Side-chain variation in a minibinder against a SpoIIAA-like protein

A phenylalanine projects from a helix of the target, a SpoIIAA-like protein from Cytophagales, and two helices of a 63-residue minibinder gather around its ring. All structures and binding effects described here are computed predictions; none comes from a laboratory measurement.

Target sequence: MNSPVNRLFLENAVGRVEEDVHGFIRLQYHPGPRNSNSWQALMQHAKELLARQGRGLMLIDQQRMAPFKPAEQTWLLEQWLPSAIVDGGYRYGAILQAHDVFARLAMDTVRTQARDLHLTYRYFTDEAAAVAWLLAQYKA

Starting binder: SDPDLFKAYQAIVKVGKKYKGQPEAGEKAFKKESKKIKENPKHKKAFDENLPELKEAFEQYLQ

The predicted pose of the binder on its target:
Amino acid sequence: MNSPVNRLFLENAVGRVEEDVHGFIRLQYHPGPRNSNSWQALMQHAKELLARQGRGLMLIDQQRMAPFKPAEQTWLLEQWLPSAIVDGGYRYGAILQAHDVFARLAMDTVRTQARDLHLTYRYFTDEAAAVAWLLAQYKA
Amino acid sequence: SDPDLFKAYQAIVKVGKKYKGQPEAGEKAFKKESKKIKENPKHKKAFDENLPELKEAFEQYLQ
């Protein structure tokens, strides 16, 4: 008997990433400032899970997230997103919007600058809607 | 988010990027841009209510 519960995960001070039983990767940010080594480890694991799952779907729970600092925005745009797309097959990101308005503003800066990447972000305030949208993208 | 706050944020981020590594010129430019933003009453309200966070964002880009 093998239950497909979220068995492959990493959690640290920055957040938690895991495979969801419904066939997408779930990334949840914890509140507070982020140590860069811990954040990069979390994001590396997210890329590994995306590659393992193979569907390119991620739910990004930013609800309690602190705003991305400029250096974090640069690392996402120049390092993590390109490699997550090429090596991880990342294609669709459903974002549960942050409660902090400045976290939303910083994330929208990233999304706007990522517009030419082979990746679609969409914002949500309701998790069920976000999951439904993600699952609708993977039909083949 | 609030469209007025978004415009204020974009304006001060642009100033911070332009004057990166130039704190004296950057602070002068921040004050000039803040005065310009405050000339519109709706933008002034959004700016004043969020000034600490706007200044923090500016300083992070200015570094």

That phenylalanine is target F102, flanked by hydrophobic V101 and L105 and charged D100, R104 and D108. Binder helix 1 lies against V101, F102 and L105, while helix 3 meets F102 and extends to target P70 and Q73. Each variant is compared with the reference, the best design so far, and its mutations are carried forward only if it ranks higher.

1. L5Y and F6V alter helix 1, where L5 packs against target V101, F102 and L105, and F6 against L105. The predicted binding outlook is negative. The variant cannot be placed reliably on the target. Tyrosine may crowd the leucine's space, or valine may cover L105 poorly, but the effects cannot be separated.

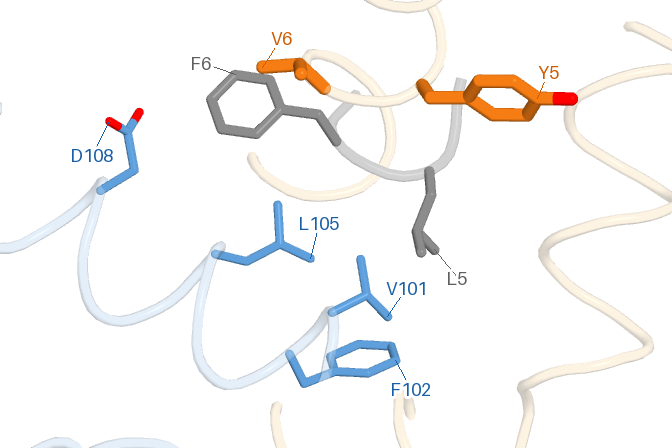
L5Y and F6V are overlaid on the reference pose near target V101, F102 and L105, with old side chains gray, new ones orange and target residues blue. Only one of the repeated predictions is pictured each time, with dashes for its possible hydrogen bonds; the text counts only contacts that most of the models share.

2. F6Y and Y61E change both contacting helices. F6 rests on target L105, while Y61 lies against P70 and hydrogen-bonds to Q73. With this pair, the binder ends up binding worse in the prediction. Its placement is uncertain, though losing the ring against P70 is a plausible cost.

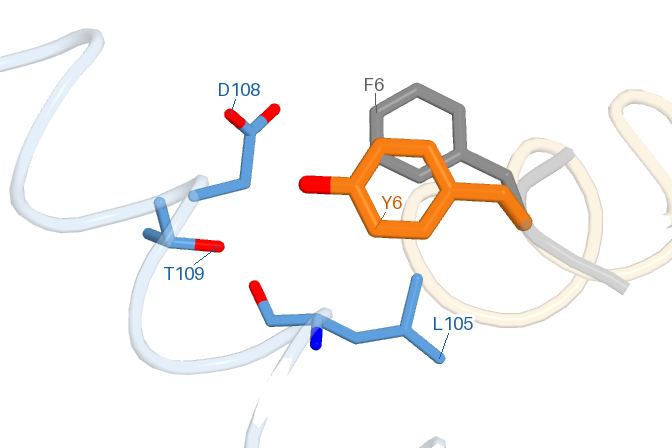
F6Y is overlaid on the reference pose beside target L105, D108 and T109.

3. Y9M, Q10A and Y61F come together. Y9 in helix 1 touches target F102 and L105, neighbouring Q10 has no steady partner, and Y61 meets P70 and Q73. The variant is predicted to bind less strongly than the reference. No dependable pose emerges; removing the Y9 ring or the Y61 hydroxyl could be responsible.

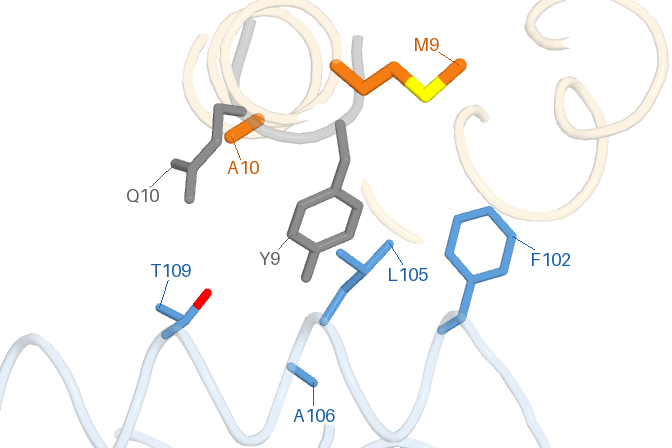
Y9M and Q10A are overlaid on the reference pose near target F102, L105, A106 and T109.

4. Y61I alone replaces the helix 3 tyrosine that meets target P70 and Q73. If it is made, the binder is expected to bind worse. The new contacts are unresolved, but isoleucine offers neither a flat face for proline nor a hydroxyl for glutamine, which probably explains the loss.

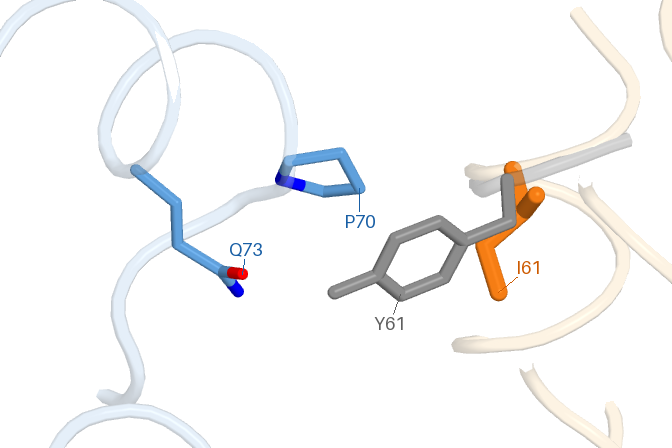
Y61I is overlaid on the reference pose beside target P70 and Q73.

5. Q60E puts a negative charge on a helix 3 residue that leans on target P70. Our model estimates that binding is essentially unchanged. Glutamate keeps roughly the shape of glutamine, although the pose is too uncertain to show whether the contact survives.

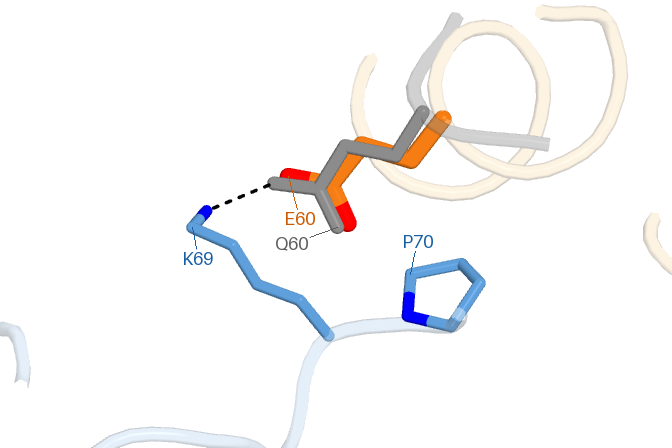
Q60E is shown with target K69 and P70.

6. N50M, E53I and Y61I place aliphatic side chains along helix 3, where N50 and E53 touch target F102 and Y61 engages P70 and Q73. The computed outlook for binding is unfavorable. No clear arrangement is found. Because Y61I alone already ranks lower, little can be inferred about its companions.

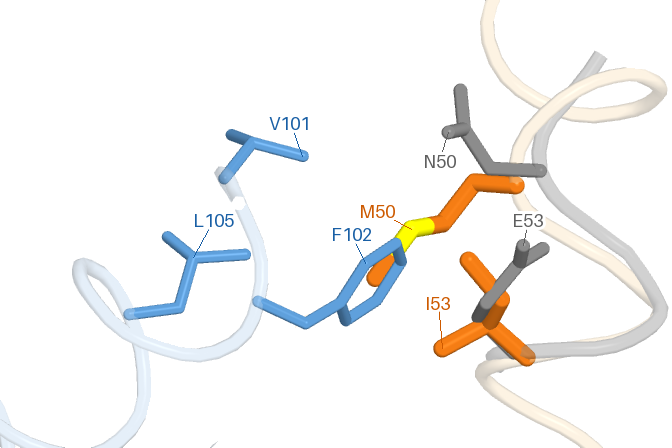
E53I and N50M are overlaid on the reference pose near target V101, F102 and L105.

7. D2E lengthens a helix 1 residue with no steady contact, and E53R reverses a charge lying against target F102. With these mutations, the binder ends up with far better predicted binding and becomes the reference. E2 now packs against target V101 and forms a salt bridge with R104, while R53 keeps the F102 contact and pairs with D100. Longer reach and complementary charge probably both help, in unknown proportions.

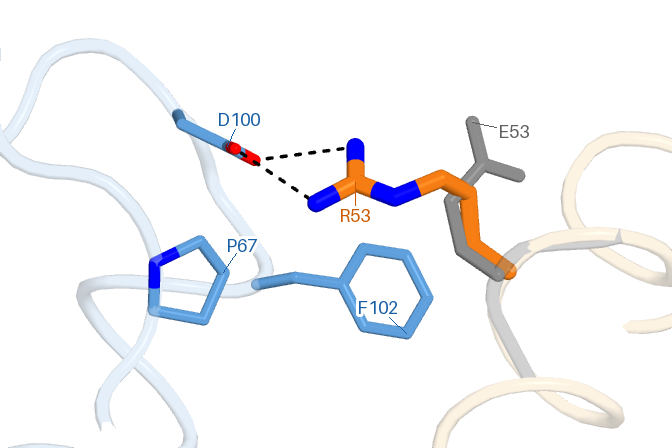
E53R is shown with target P67, D100 and F102.

8. Q22N, R53K and A57T are combined. R53 engages target D100 and F102, whereas Q22 in a loop and A57 in helix 3 lack steady contacts. The variant is modelled to bind about as strongly as the reference, which stays. K53 still touches F102 but loses the salt bridge, and T57 grazes F102, so a loss and a gain may cancel.

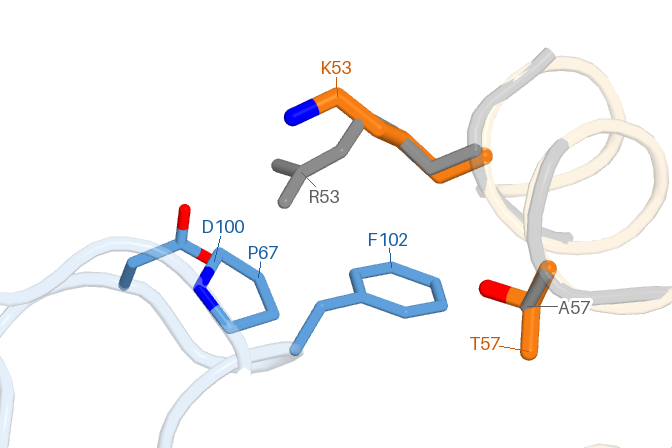
R53K and A57T are shown with target P67, D100 and F102.

9. R53Y and Q60M replace the arginine at target D100 and F102 and the glutamine at P70. If both are made, the binder is expected to bind far worse. The complex has no trustworthy geometry. Neutral tyrosine cannot form a salt bridge with D100, a likely cost, though methionine may contribute.

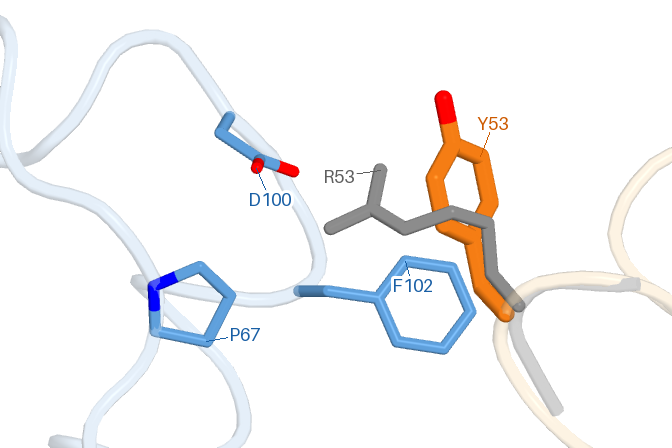
R53Y is overlaid on the reference pose near target P67, D100 and F102.

10. K17S changes a helix 1 lysine that only brushes target Q113, and L54R changes a helix 3 leucine set against F102. Our model estimates that the pair greatly diminishes binding. The new contacts cannot be assigned, but putting a long, charged side chain into hydrophobic packing seems the likelier cause.

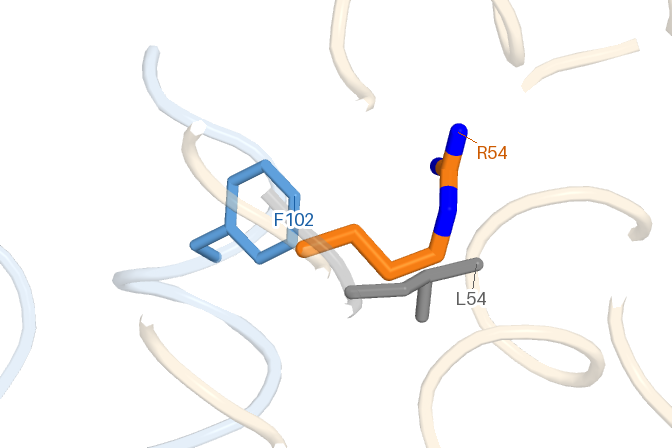
L54R is shown beside target F102.

11. A57T alone enlarges a helix 3 alanine with no steady target contact. The predicted binding outlook is positive, and this variant becomes the reference. T57 makes only marginal contact with target F102, too little to explain the gain convincingly. The result does suggest that R53K or Q22N offsets a benefit in variant 8.

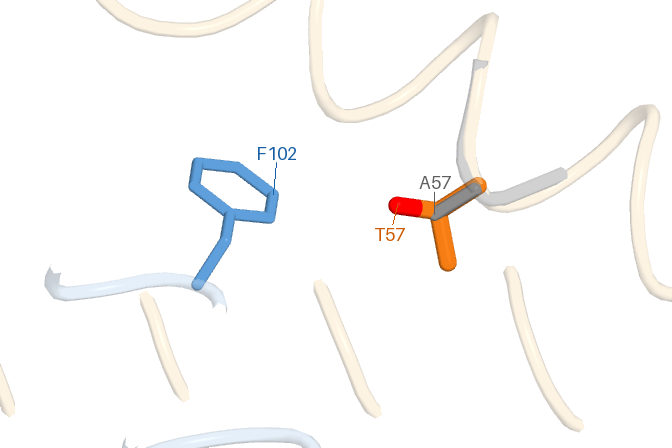
A57T is shown beside target F102.

12. L54S and Q60I alter helix 3 residues that rest on target F102 and P70, respectively. As for this pair, the binder ends up binding far worse in the model. I60 still meets P70, but S54 scarcely reaches F102. Helix 1 contacts also shift: E2 loses its packing with target V101, and L5 with V101 and F102, while F6 gains R104 and Y9 gains V101. Small, polar serine may leave a gap that changes how the whole binder sits.

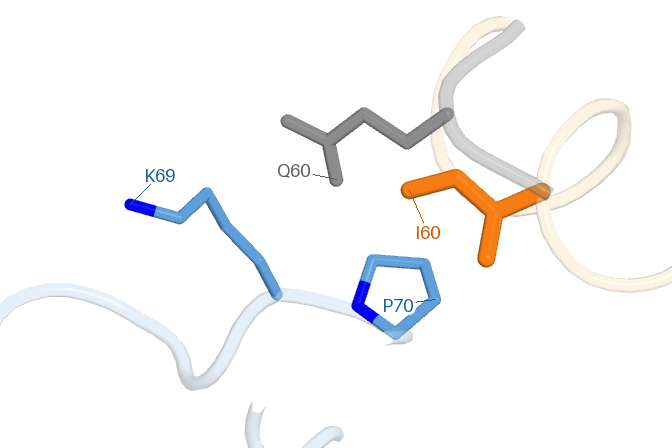
Q60I is shown with target K69 and P70.

13. F6K, K17E and Q60E all change charge. F6 lies on target L105, K17 skims Q113, and Q60 touches P70. The variant is predicted to bind more strongly than the reference and replaces it. K6 keeps the L105 contact and adds a salt bridge with target D108, E17 has no steady partner, and E60 stays on P70. Lysine, with a nonpolar stem and charged tip, is the most plausible contributor, though it is not tested alone.

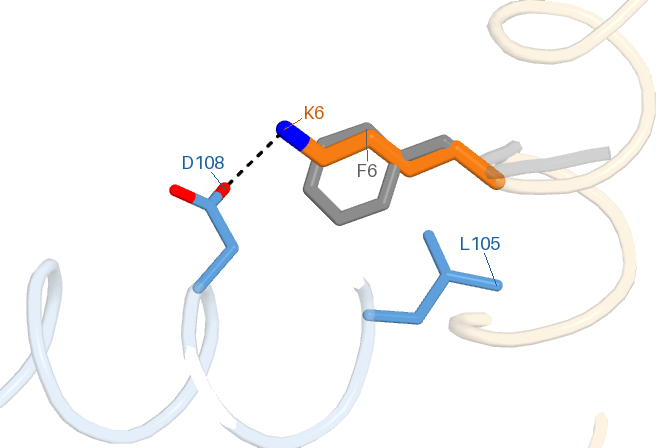
F6K is shown with target L105 and D108.

14. K6F and R53E restore starting residues where K6 engages target L105 and D108, and R53 engages F102 and D100. If both are made, the binder is expected to bind far worse. Packing against L105 and F102 persists, but both salt bridges disappear. This points to charge pairing as the difference, and E53 may also repel D100.

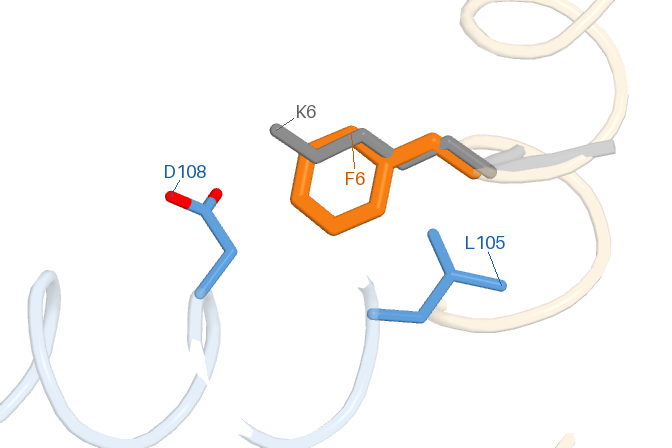
K6F is shown with target L105 and D108.

15. E60A shortens the helix 3 glutamate lying against target P70. Our model estimates that binding hardly changes, so E60 is retained. Alanine still touches P70, suggesting that this contact needs neither length nor charge.

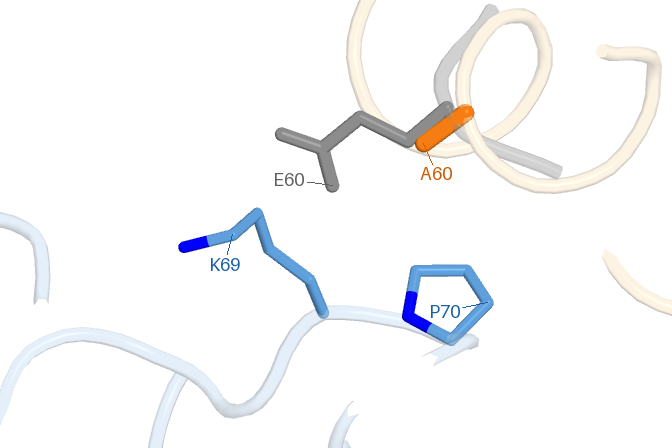
E60A is shown with target K69 and P70.

16. P52D replaces a helix 3 proline that has no steady contact with the target. The computed binding outlook is neutral, and the reference stands. Aspartate finds no partner either, consistent with a position outside the interface.

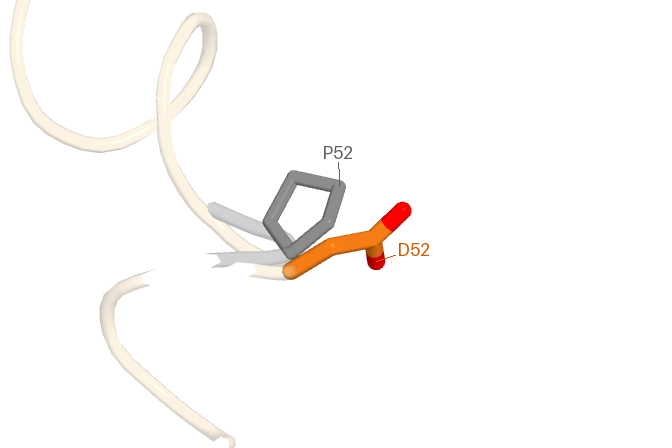
P52D is shown with no target residue near enough to be drawn.

The best design overall is variant 13, which carries D2E, F6K, K17E, E53R, A57T and Q60E. It is predicted to bind far better than the start, and its interface is modelled with confidence.

Final binder: SEPDLKKAYQAIVKVGEKYKGQPEAGEKAFKKESKKIKENPKHKKAFDENLPRLKETFEEYLQ

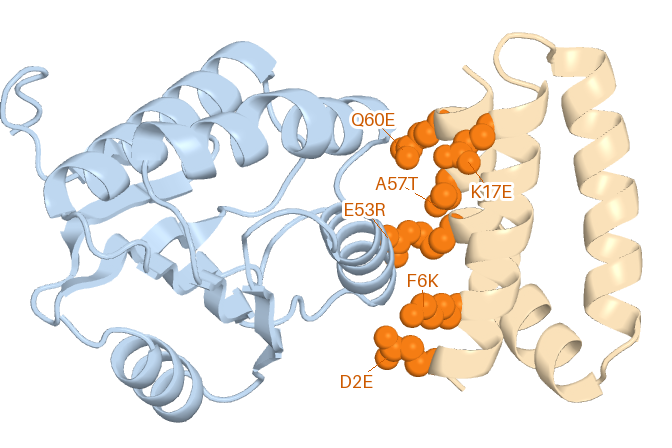
The final complex is shown with the target pale blue, the binder pale orange and side chains that differ from the start as orange spheres.

Against this target, the predictions favor a hydrophobic centre bordered by complementary charges. Binder L5, Y9 and L54 cover the patch formed by target V101, F102 and L105, with N50 alongside, and threonine is preferred to alanine at position 57. At the border, the favored side chains both pack and form salt bridges: glutamate at position 2 for target R104, lysine at 6 for D108, and arginine at 53 for D100. Tyrosine at 61 supplies a ring for target P70 and a hydrogen bond to Q73, whereas position 60 accepts glutamine, glutamate or alanine, and position 52 accepts aspartate.

The predictions argue against replacing Y61, putting a polar or charged residue at 54, or giving up the positive charges at 6 and 53. Variants that alter L5 or Y9 also rank lower. Of these cautions, only the one for Y61 is supported by an isolated mutation; the rest are inferred from combinations.